Engineer: The target is a DUF2795 domain-containing protein from Actinomycetota, with the sequence MEYGSFRAEEFGDLQRLIDGLFYDRHAIDRLDLIVQAEILDLAPDLMEIVNLLPPGYYDRQSLCDQLNSALAAHGWGAVYGTVE

The starting design is a 93-residue minibinder: DGVDYPRFLQQLFRLLRDIMSGEGAEEAFYEIISILDEHIEEASPEKAEHMERFREAMENYLEIYLSNGGHLSEEVKFQILKDARELVFALNQ

Structure prediction before any mutation:
Amino acid sequence: MEYGSFRAEEFGDLQRLIDGLFYDRHAIDRLDLIVQAEILDLAPDLMEIVNLLPPGYYDRQSLCDQLNSALAAHGWGAVYGTVE
Amino acid sequence: DGVDYPRFLQQLFRLLRDIMSGEGAEEAFYEIISILDEHIEEASPEKAEHMERFREAMENYLEIYLSNGGHLSEEVKFQILKDARELVFALNQ
């Protein structure tokens, strides 16, 4: 079980990011993601995960799959949960 | 308060993305000013004050953009995002 350098409330900002990105769109690109993540002031460890995503277009499912994979790789999925 | 902030913020984020990329940045600046003007009168006085300040900042950044041949330095881009962060924080109160 591994904790990040962020609280459960700060982890919730990741779900808020996803919900905001797809509020009225089916697809976004990496720049959309980075801009909104920076403005929402994600915790540094979460921003690192976002910054490592490859260029391309994402629908909600593919973005969540990639973020959840990164969370699992850090061991944070068991501690904080996943995004959907 | 008469503003649909989730919808407003989604419009704002997409326009800021255009500014950061440089593709369609001039149009994005004007559109940001337009949507701020559309919603300021419907916002609470405190939120309207923050929207007015951001509107003025966007006008200043647009002038910098135009004066530099349609270019924004990374330093100016960072300041735009910082100002946007302060606005978003205020609107989420």
């Amino acid at each position: 079980m591994e904790y990040g350098s962020f609280r459960a409330e700060e982890f919730g900002d990741l779900q808020r990011l996803i919900d905001g990105l797809f509020y009225d769109r089916h697809a976004i690109d990496r720049l959309d993601l980075i801009v909104q993540a920076e403005i929402l002031d994600l915790a540094p460890d979460l921003m690192e995960i976002v910054n490592l995503l490859p260029p391309g277009y994402y629908d909600r499912q593919s973005l969540c799959d990639q973020l959840n994979s990164a969370l699992a790789a850090h061991g944070w999925g068991a501690v904080y949960g996943t995004v959907e | 308060d008469g503003v649909d902030y989730p919808r407003f913020l989604q419009q704002l984020f997409r326009l800021l993305r255009d500014i950061m990329s440089g593709e369609g940045a001039e149009e994005a600046f004007y559109e940001i000013i337009s949507i701020l003007d559309e919603h300021i009168e419907e916002a609470s006085p405190e939120k309207a004050e923050h929207m007015e300040r951001f509107r003025e900042a966007m006008e200043n950044y647009l002038e910098i953009y135009l004066s530099n041949g349609g270019h924004l330095s990374e330093e100016v881009k960072f300041q735009i995002l910082k100002d946007a962060r302060e606005l978003v924080f205020a609107l989420n109160q």

How does it sit on the target?

Analyst: All the structures and binding effects here are computed predictions, not measurements. The binder lays helices 1 and 4 against the target. From helix 1, Pro6 and Gln10 rest on target Tyr23, Arg14 pairs with target Asp24, Arg17 pairs with target Asp29 and Asp32, and Met20 meets target Val35. Binder Phe13 joins Leu81, Ala84 and Val88 of helix 4 around target Ile39, while binder Arg85 reaches target Glu38 and Asp41.

Engineer: What happens on changing binder serine 21 to phenylalanine?

Analyst: That is predicted to impair binding severely. Ser21, in helix 1, only grazes target Leu31, and the mutant has no reliable placement on the target. There may be too little room for a ring, so the serine stays.

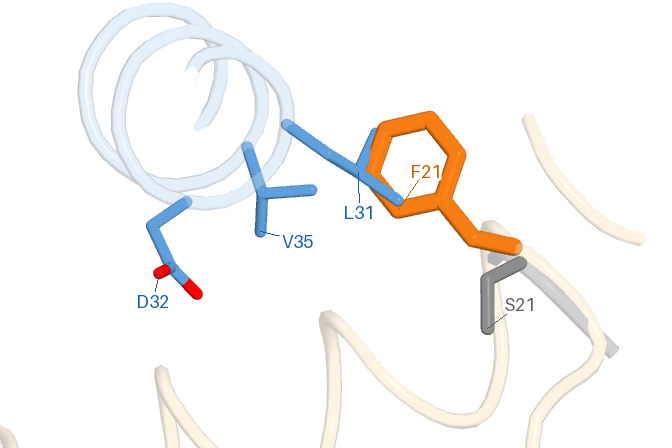
Serine 21 to phenylalanine, overlaid on the earlier pose, with the old side chain gray, the new one orange, and target Leu31, Asp32 and Val35 blue. Throughout, dashed lines are the polar contacts of just the one model drawn; the text follows the consensus of the predictions, so the two can differ.

Engineer: And in helix 4, arginine 85 to aspartate?

Analyst: The mutant underperforms badly in silico and is set aside. Arg85 hydrogen-bonds to the backbone of target Glu38, lies against target Ile39 and Asp41, and forms a salt bridge with the latter. With aspartate, no dependable complex emerges. A short acid presumably loses that reach and faces like charges.

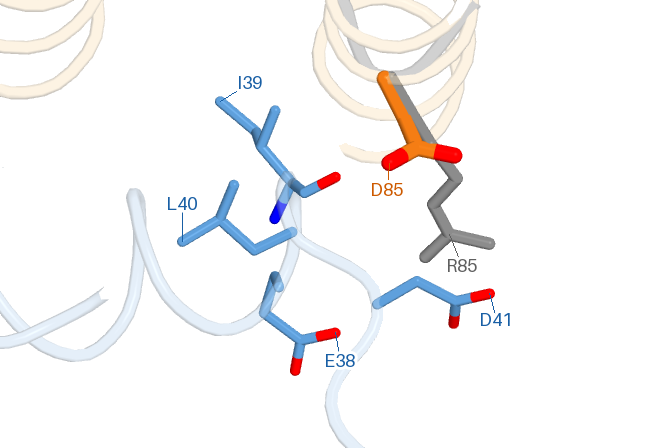
Arginine 85 to aspartate, overlaid on the earlier pose beside target Glu38, Ile39, Leu40 and Asp41.

Engineer: What about phenylalanine 78 to glutamine, in the same helix?

Analyst: It is expected to enhance affinity, and this mutant becomes the running best. Phe78 has no consistent contact with the target, whereas Gln78 brushes target Glu38. A polar amide may suit this acidic edge better than a hydrophobic ring, though so light a contact is thin evidence.

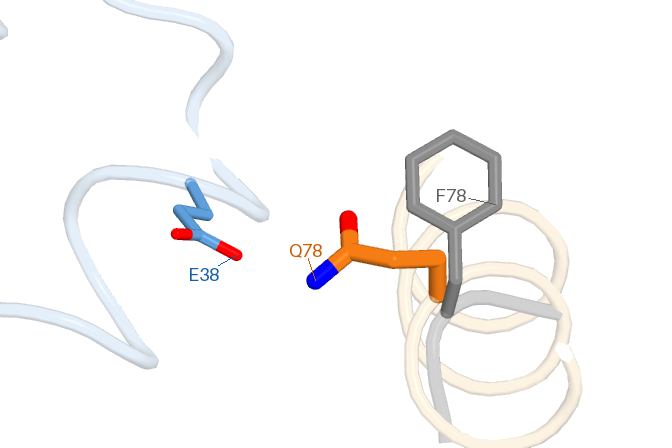
Phenylalanine 78 to glutamine, beside target Glu38.

Engineer: With Gln78 in the binder, how does arginine 7 to isoleucine fare?

Analyst: Predicted binding is essentially unchanged. Arg7, in helix 1, only skims target Tyr23, while Ile7 settles against it. That closer packing brings no clear advantage, so the running best keeps its arginine.

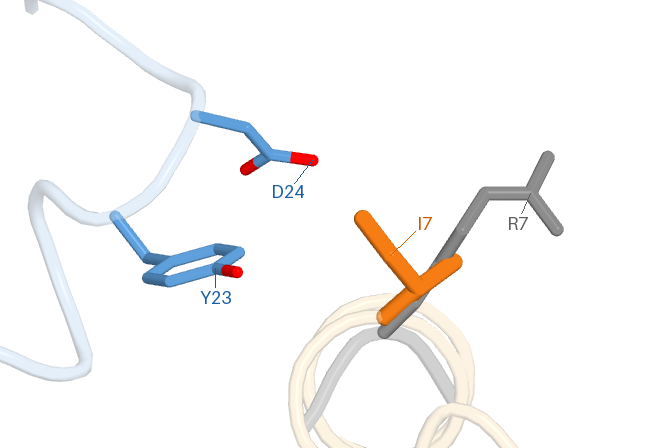
Arginine 7 to isoleucine, beside target Tyr23 and Asp24.

Engineer: Further along helix 1, what does arginine 17 to leucine do?

Analyst: This mutation is expected to reduce affinity and is not kept. Leucine still lies against target Leu31 and Asp32, but cannot make arginine's salt bridges to target Asp29 and Asp32. Binder Arg14 also loses its packing against target Arg25. The charge pairing appears to supply something that packing alone cannot.

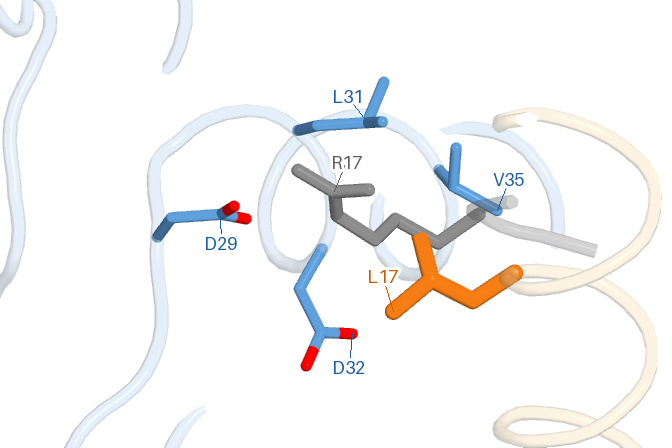
Arginine 17 to leucine, with target Asp29, Leu31, Asp32 and Val35.

Engineer: And arginine 17 to phenylalanine?

Analyst: In silico it underperforms the running best by a wide margin. Its binding arrangement is uncertain, so even the packing that leucine retains cannot be assumed. The ring has no charge for the two target aspartates, and its rigid bulk may also fit poorly. Arg17 remains.

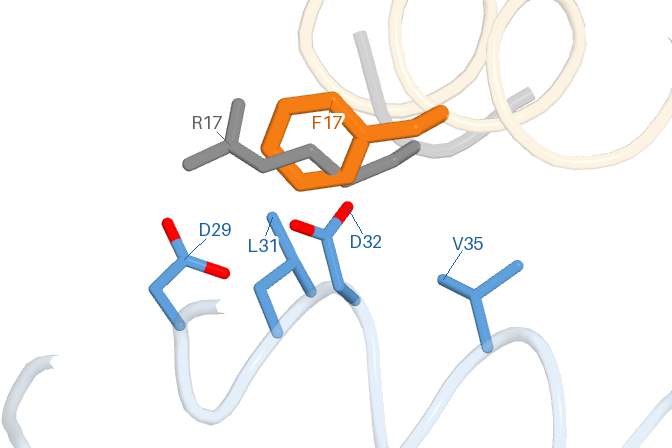
Arginine 17 to phenylalanine, with target Asp29, Leu31, Asp32 and Val35.

Engineer: Back in helix 4, what comes of glutamine 78 to isoleucine?

Analyst: It is predicted to impair binding, so Gln78 carries forward. Glutamine's light touch on target Glu38 gives way to a complex that cannot be modelled with confidence. Since both phenylalanine and isoleucine trail glutamine, this position seems to prefer a polar side chain.

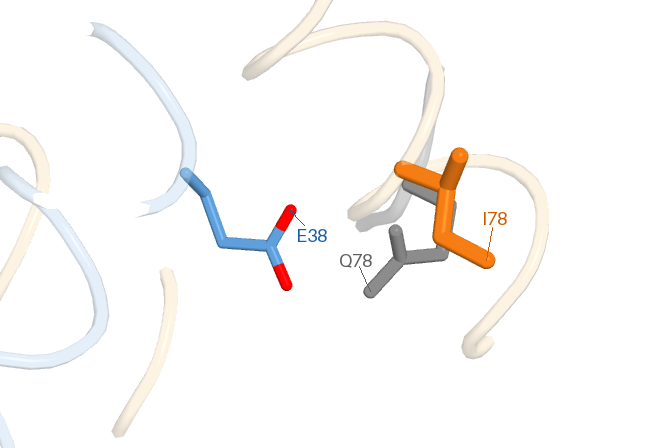
Glutamine 78 to isoleucine, beside target Glu38.

Engineer: How about binder arginine 7 to valine?

Analyst: The mutation is expected to reduce affinity sharply and is dropped. Arg7 has just a marginal contact with target Tyr23, yet the valine mutant finds no convincing position on the target. With the similar isoleucine tolerated here, the contacts do not explain this result.

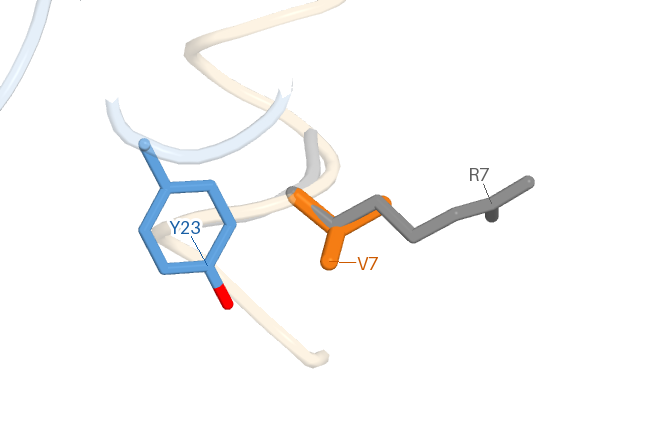
Arginine 7 to valine, overlaid on the earlier pose beside target Tyr23.

Engineer: And its neighbor, proline 6 to phenylalanine?

Analyst: That mutant greatly underperforms in silico, and proline stays. Pro6 sits early in helix 1, against target Tyr23. Phenylalanine could in principle stack on a tyrosine, but no trustworthy pose results. Proline's compact shape or constrained backbone may be what suits this spot.

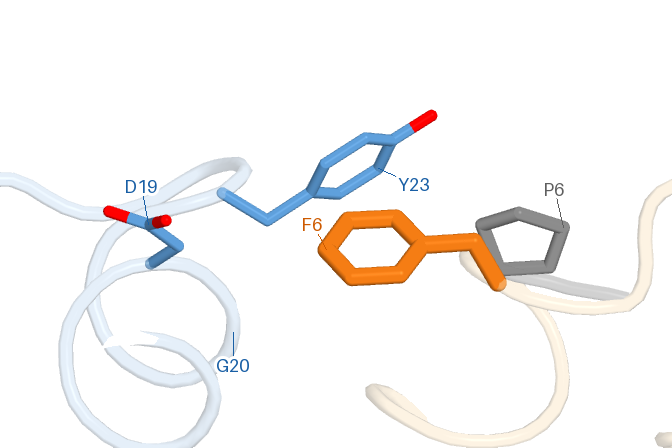
Proline 6 to phenylalanine, overlaid on the earlier pose near target Asp19, Gly20 and Tyr23.

Engineer: What is the effect of binder arginine 85 to tyrosine?

Analyst: It is predicted to impair binding heavily, so Arg85 is retained. In the running best, the arginine hydrogen-bonds to the backbone of target Glu38 and rests on target Ile39 and Asp41. The mutant's contacts are unresolved. A large side chain with a hydrogen-bond donor is apparently not enough without arginine's flexibility or charge.

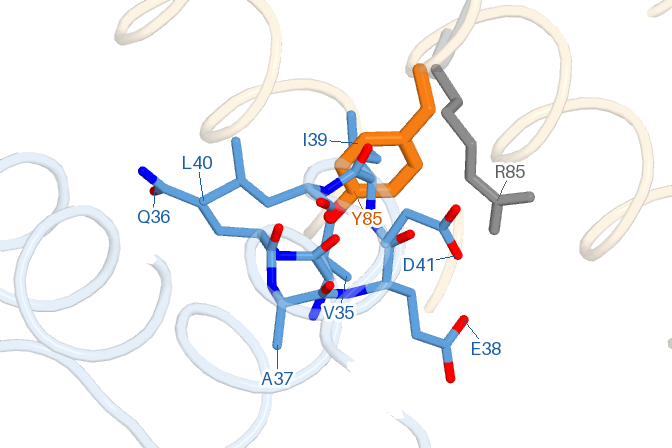
Arginine 85 to tyrosine, overlaid on the earlier pose with target residues Val35 through Asp41.

Engineer: One helical turn away, what about leucine 81 to tryptophan?

Analyst: This is expected to reduce affinity greatly, and the running best stands. Leu81 belongs to the cluster around target Ile39, and with tryptophan the binder cannot be placed reliably. The much larger indole probably crowds a space that leucine already fills.

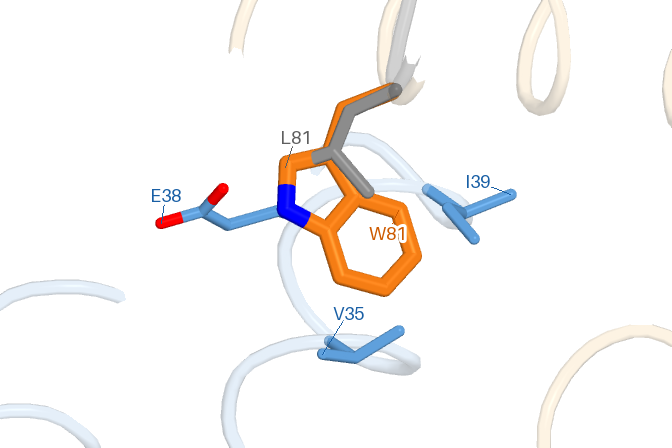
Leucine 81 to tryptophan, overlaid on the earlier pose near target Val35, Glu38 and Ile39.

Engineer: How does binder proline 6 to isoleucine compare?

Analyst: It underperforms severely in silico and is also discarded. Proline's contact with target Tyr23 is replaced by no well-defined interface. Both an aromatic and an aliphatic replacement fare poorly, which suggests that proline's geometry matters more than hydrophobicity alone.

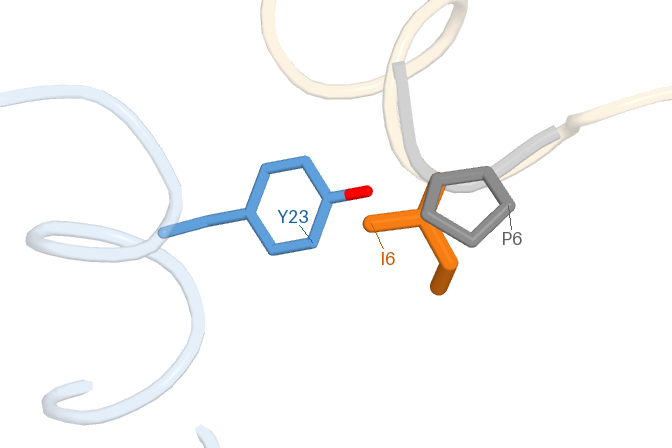
Proline 6 to isoleucine, overlaid on the earlier pose beside target Tyr23.

Engineer: Near the end of helix 4, what does phenylalanine 89 to lysine do?

Analyst: It is predicted to improve binding greatly, and Lys89 joins Gln78 in the running best. Phe89 makes no lasting target contact, while lysine just reaches target Asp41. Elsewhere, binder Arg7 gains a salt bridge to target Asp24, binder Gln10 a hydrogen bond to target Gln36, and binder Arg85 a salt bridge to target Glu38. Positive charge near this acidic patch may help the whole interface settle, since the direct contact is slight.

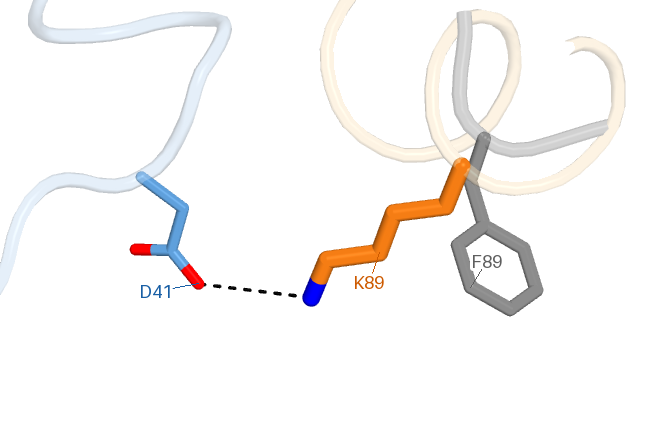
Phenylalanine 89 to lysine, beside target Asp41.

Engineer: On that background, what about glutamine 10 to asparagine in helix 1?

Analyst: This mutant outperforms the running best in silico and takes its place. Gln10 lies against target Gly20 and Tyr23, with hydrogen bonds to the Gly20 backbone and target Gln36. Asn10 keeps the Tyr23 contact and hydrogen-bonds to target Asp24 instead. Binder Leu16 now meets target Ile39, although binder Arg7 loses its bridge to Asp24. The shorter amide may let helix 1 sit more snugly.

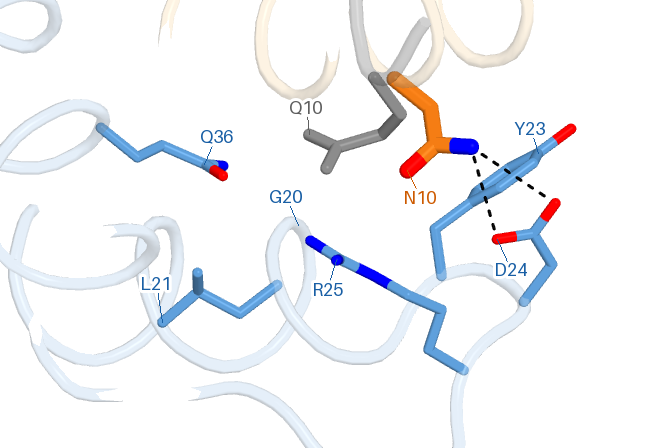
Glutamine 10 to asparagine, with target Gly20, Leu21, Tyr23, Asp24, Arg25 and Gln36.

Engineer: And binder arginine 85 to isoleucine?

Analyst: The mutation is expected to reduce affinity steeply, so it is left out. Arg85 here has its hydrogen bond to the target Glu38 backbone, its packing against target Ile39 and Asp41, and its salt bridge to Asp41. The mutant yields no credible pose. Taken with aspartate and tyrosine, this points to a need for a long, positively charged side chain.

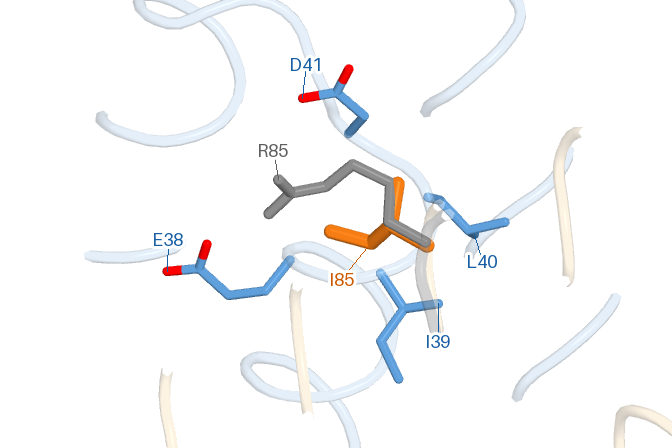
Arginine 85 to isoleucine, overlaid on the earlier pose beside target Glu38, Ile39, Leu40 and Asp41.

Engineer: What follows from leucine 9 to isoleucine, in helix 1?

Analyst: It is predicted to impair binding, and leucine stays. Neither residue has a stable contact with the target. Even so, binder Asn10 loses its hydrogen bond to target Asp24 and binder Leu16 leaves target Ile39, while binder Met20 picks up target Leu31. Branching closer to the backbone may shift how the helix packs within the binder.

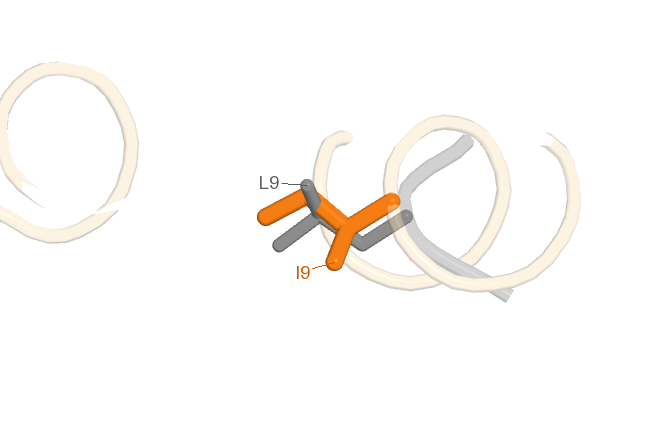
Leucine 9 to isoleucine, with no target residue near enough to be drawn.

Engineer: How does binder asparagine 10 to lysine fare?

Analyst: It underperforms drastically in silico and is not adopted. Asn10 touches target Tyr23 and hydrogen-bonds to target Asp24, whereas Lys10 holds no persistent contact and the binder sits in a different pose. Lysine may be too long for this site, despite the nearby acid.

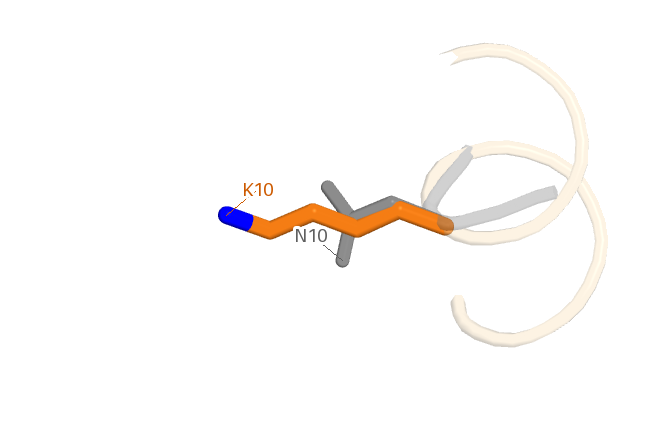
Asparagine 10 to lysine, with the old binder overlaid on the new pose and no target residue near enough to be drawn.

Engineer: Which design is best overall?

Analyst: The one combining phenylalanine 78 to glutamine, phenylalanine 89 to lysine and glutamine 10 to asparagine. It far outperforms the start in silico, and its interface is confidently predicted, with binder Lys89 forming a salt bridge to target Asp41. Its sequence is DGVDYPRFLNQLFRLLRDIMSGEGAEEAFYEIISILDEHIEEASPEKAEHMERFREAMENYLEIYLSNGGHLSEEVKQQILKDARELVKALNQ

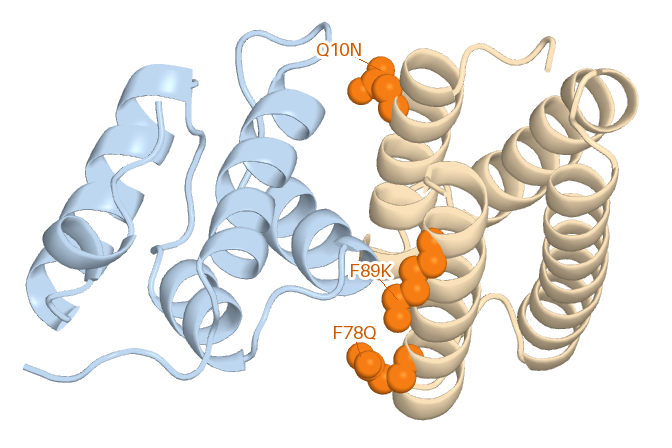
The whole final complex, with the target pale blue, the binder pale orange and the side chains that differ from the start as orange spheres.

Engineer: So what does this target want from a binder?

Analyst: The predictions favor a hydrophobic center flanked by positive charges. Binder Phe13, Leu16, Leu81, Ala84 and Val88 surround target Ile39, with binder Met20 on target Val35, though among these only Leu81 is probed by mutation. Around them, binder Arg17 pairs with target Asp29 and Asp32, binder Arg14 with target Asp24, and binder Arg85 and Lys89 with target Asp41. The predictions also favor proline at binder position 6 and a short amide at 10, both against target Tyr23, along with leucine at 9 and a polar residue at 78.

They disfavor replacing binder Arg17 or Arg85, placing large aromatic rings at 21 or 81, and using valine at 7 or lysine at 10. Added positive charge is expected to help only where the side chain also fits, and added hydrophobic bulk is no predicted substitute for pairing with the target's acidic residues.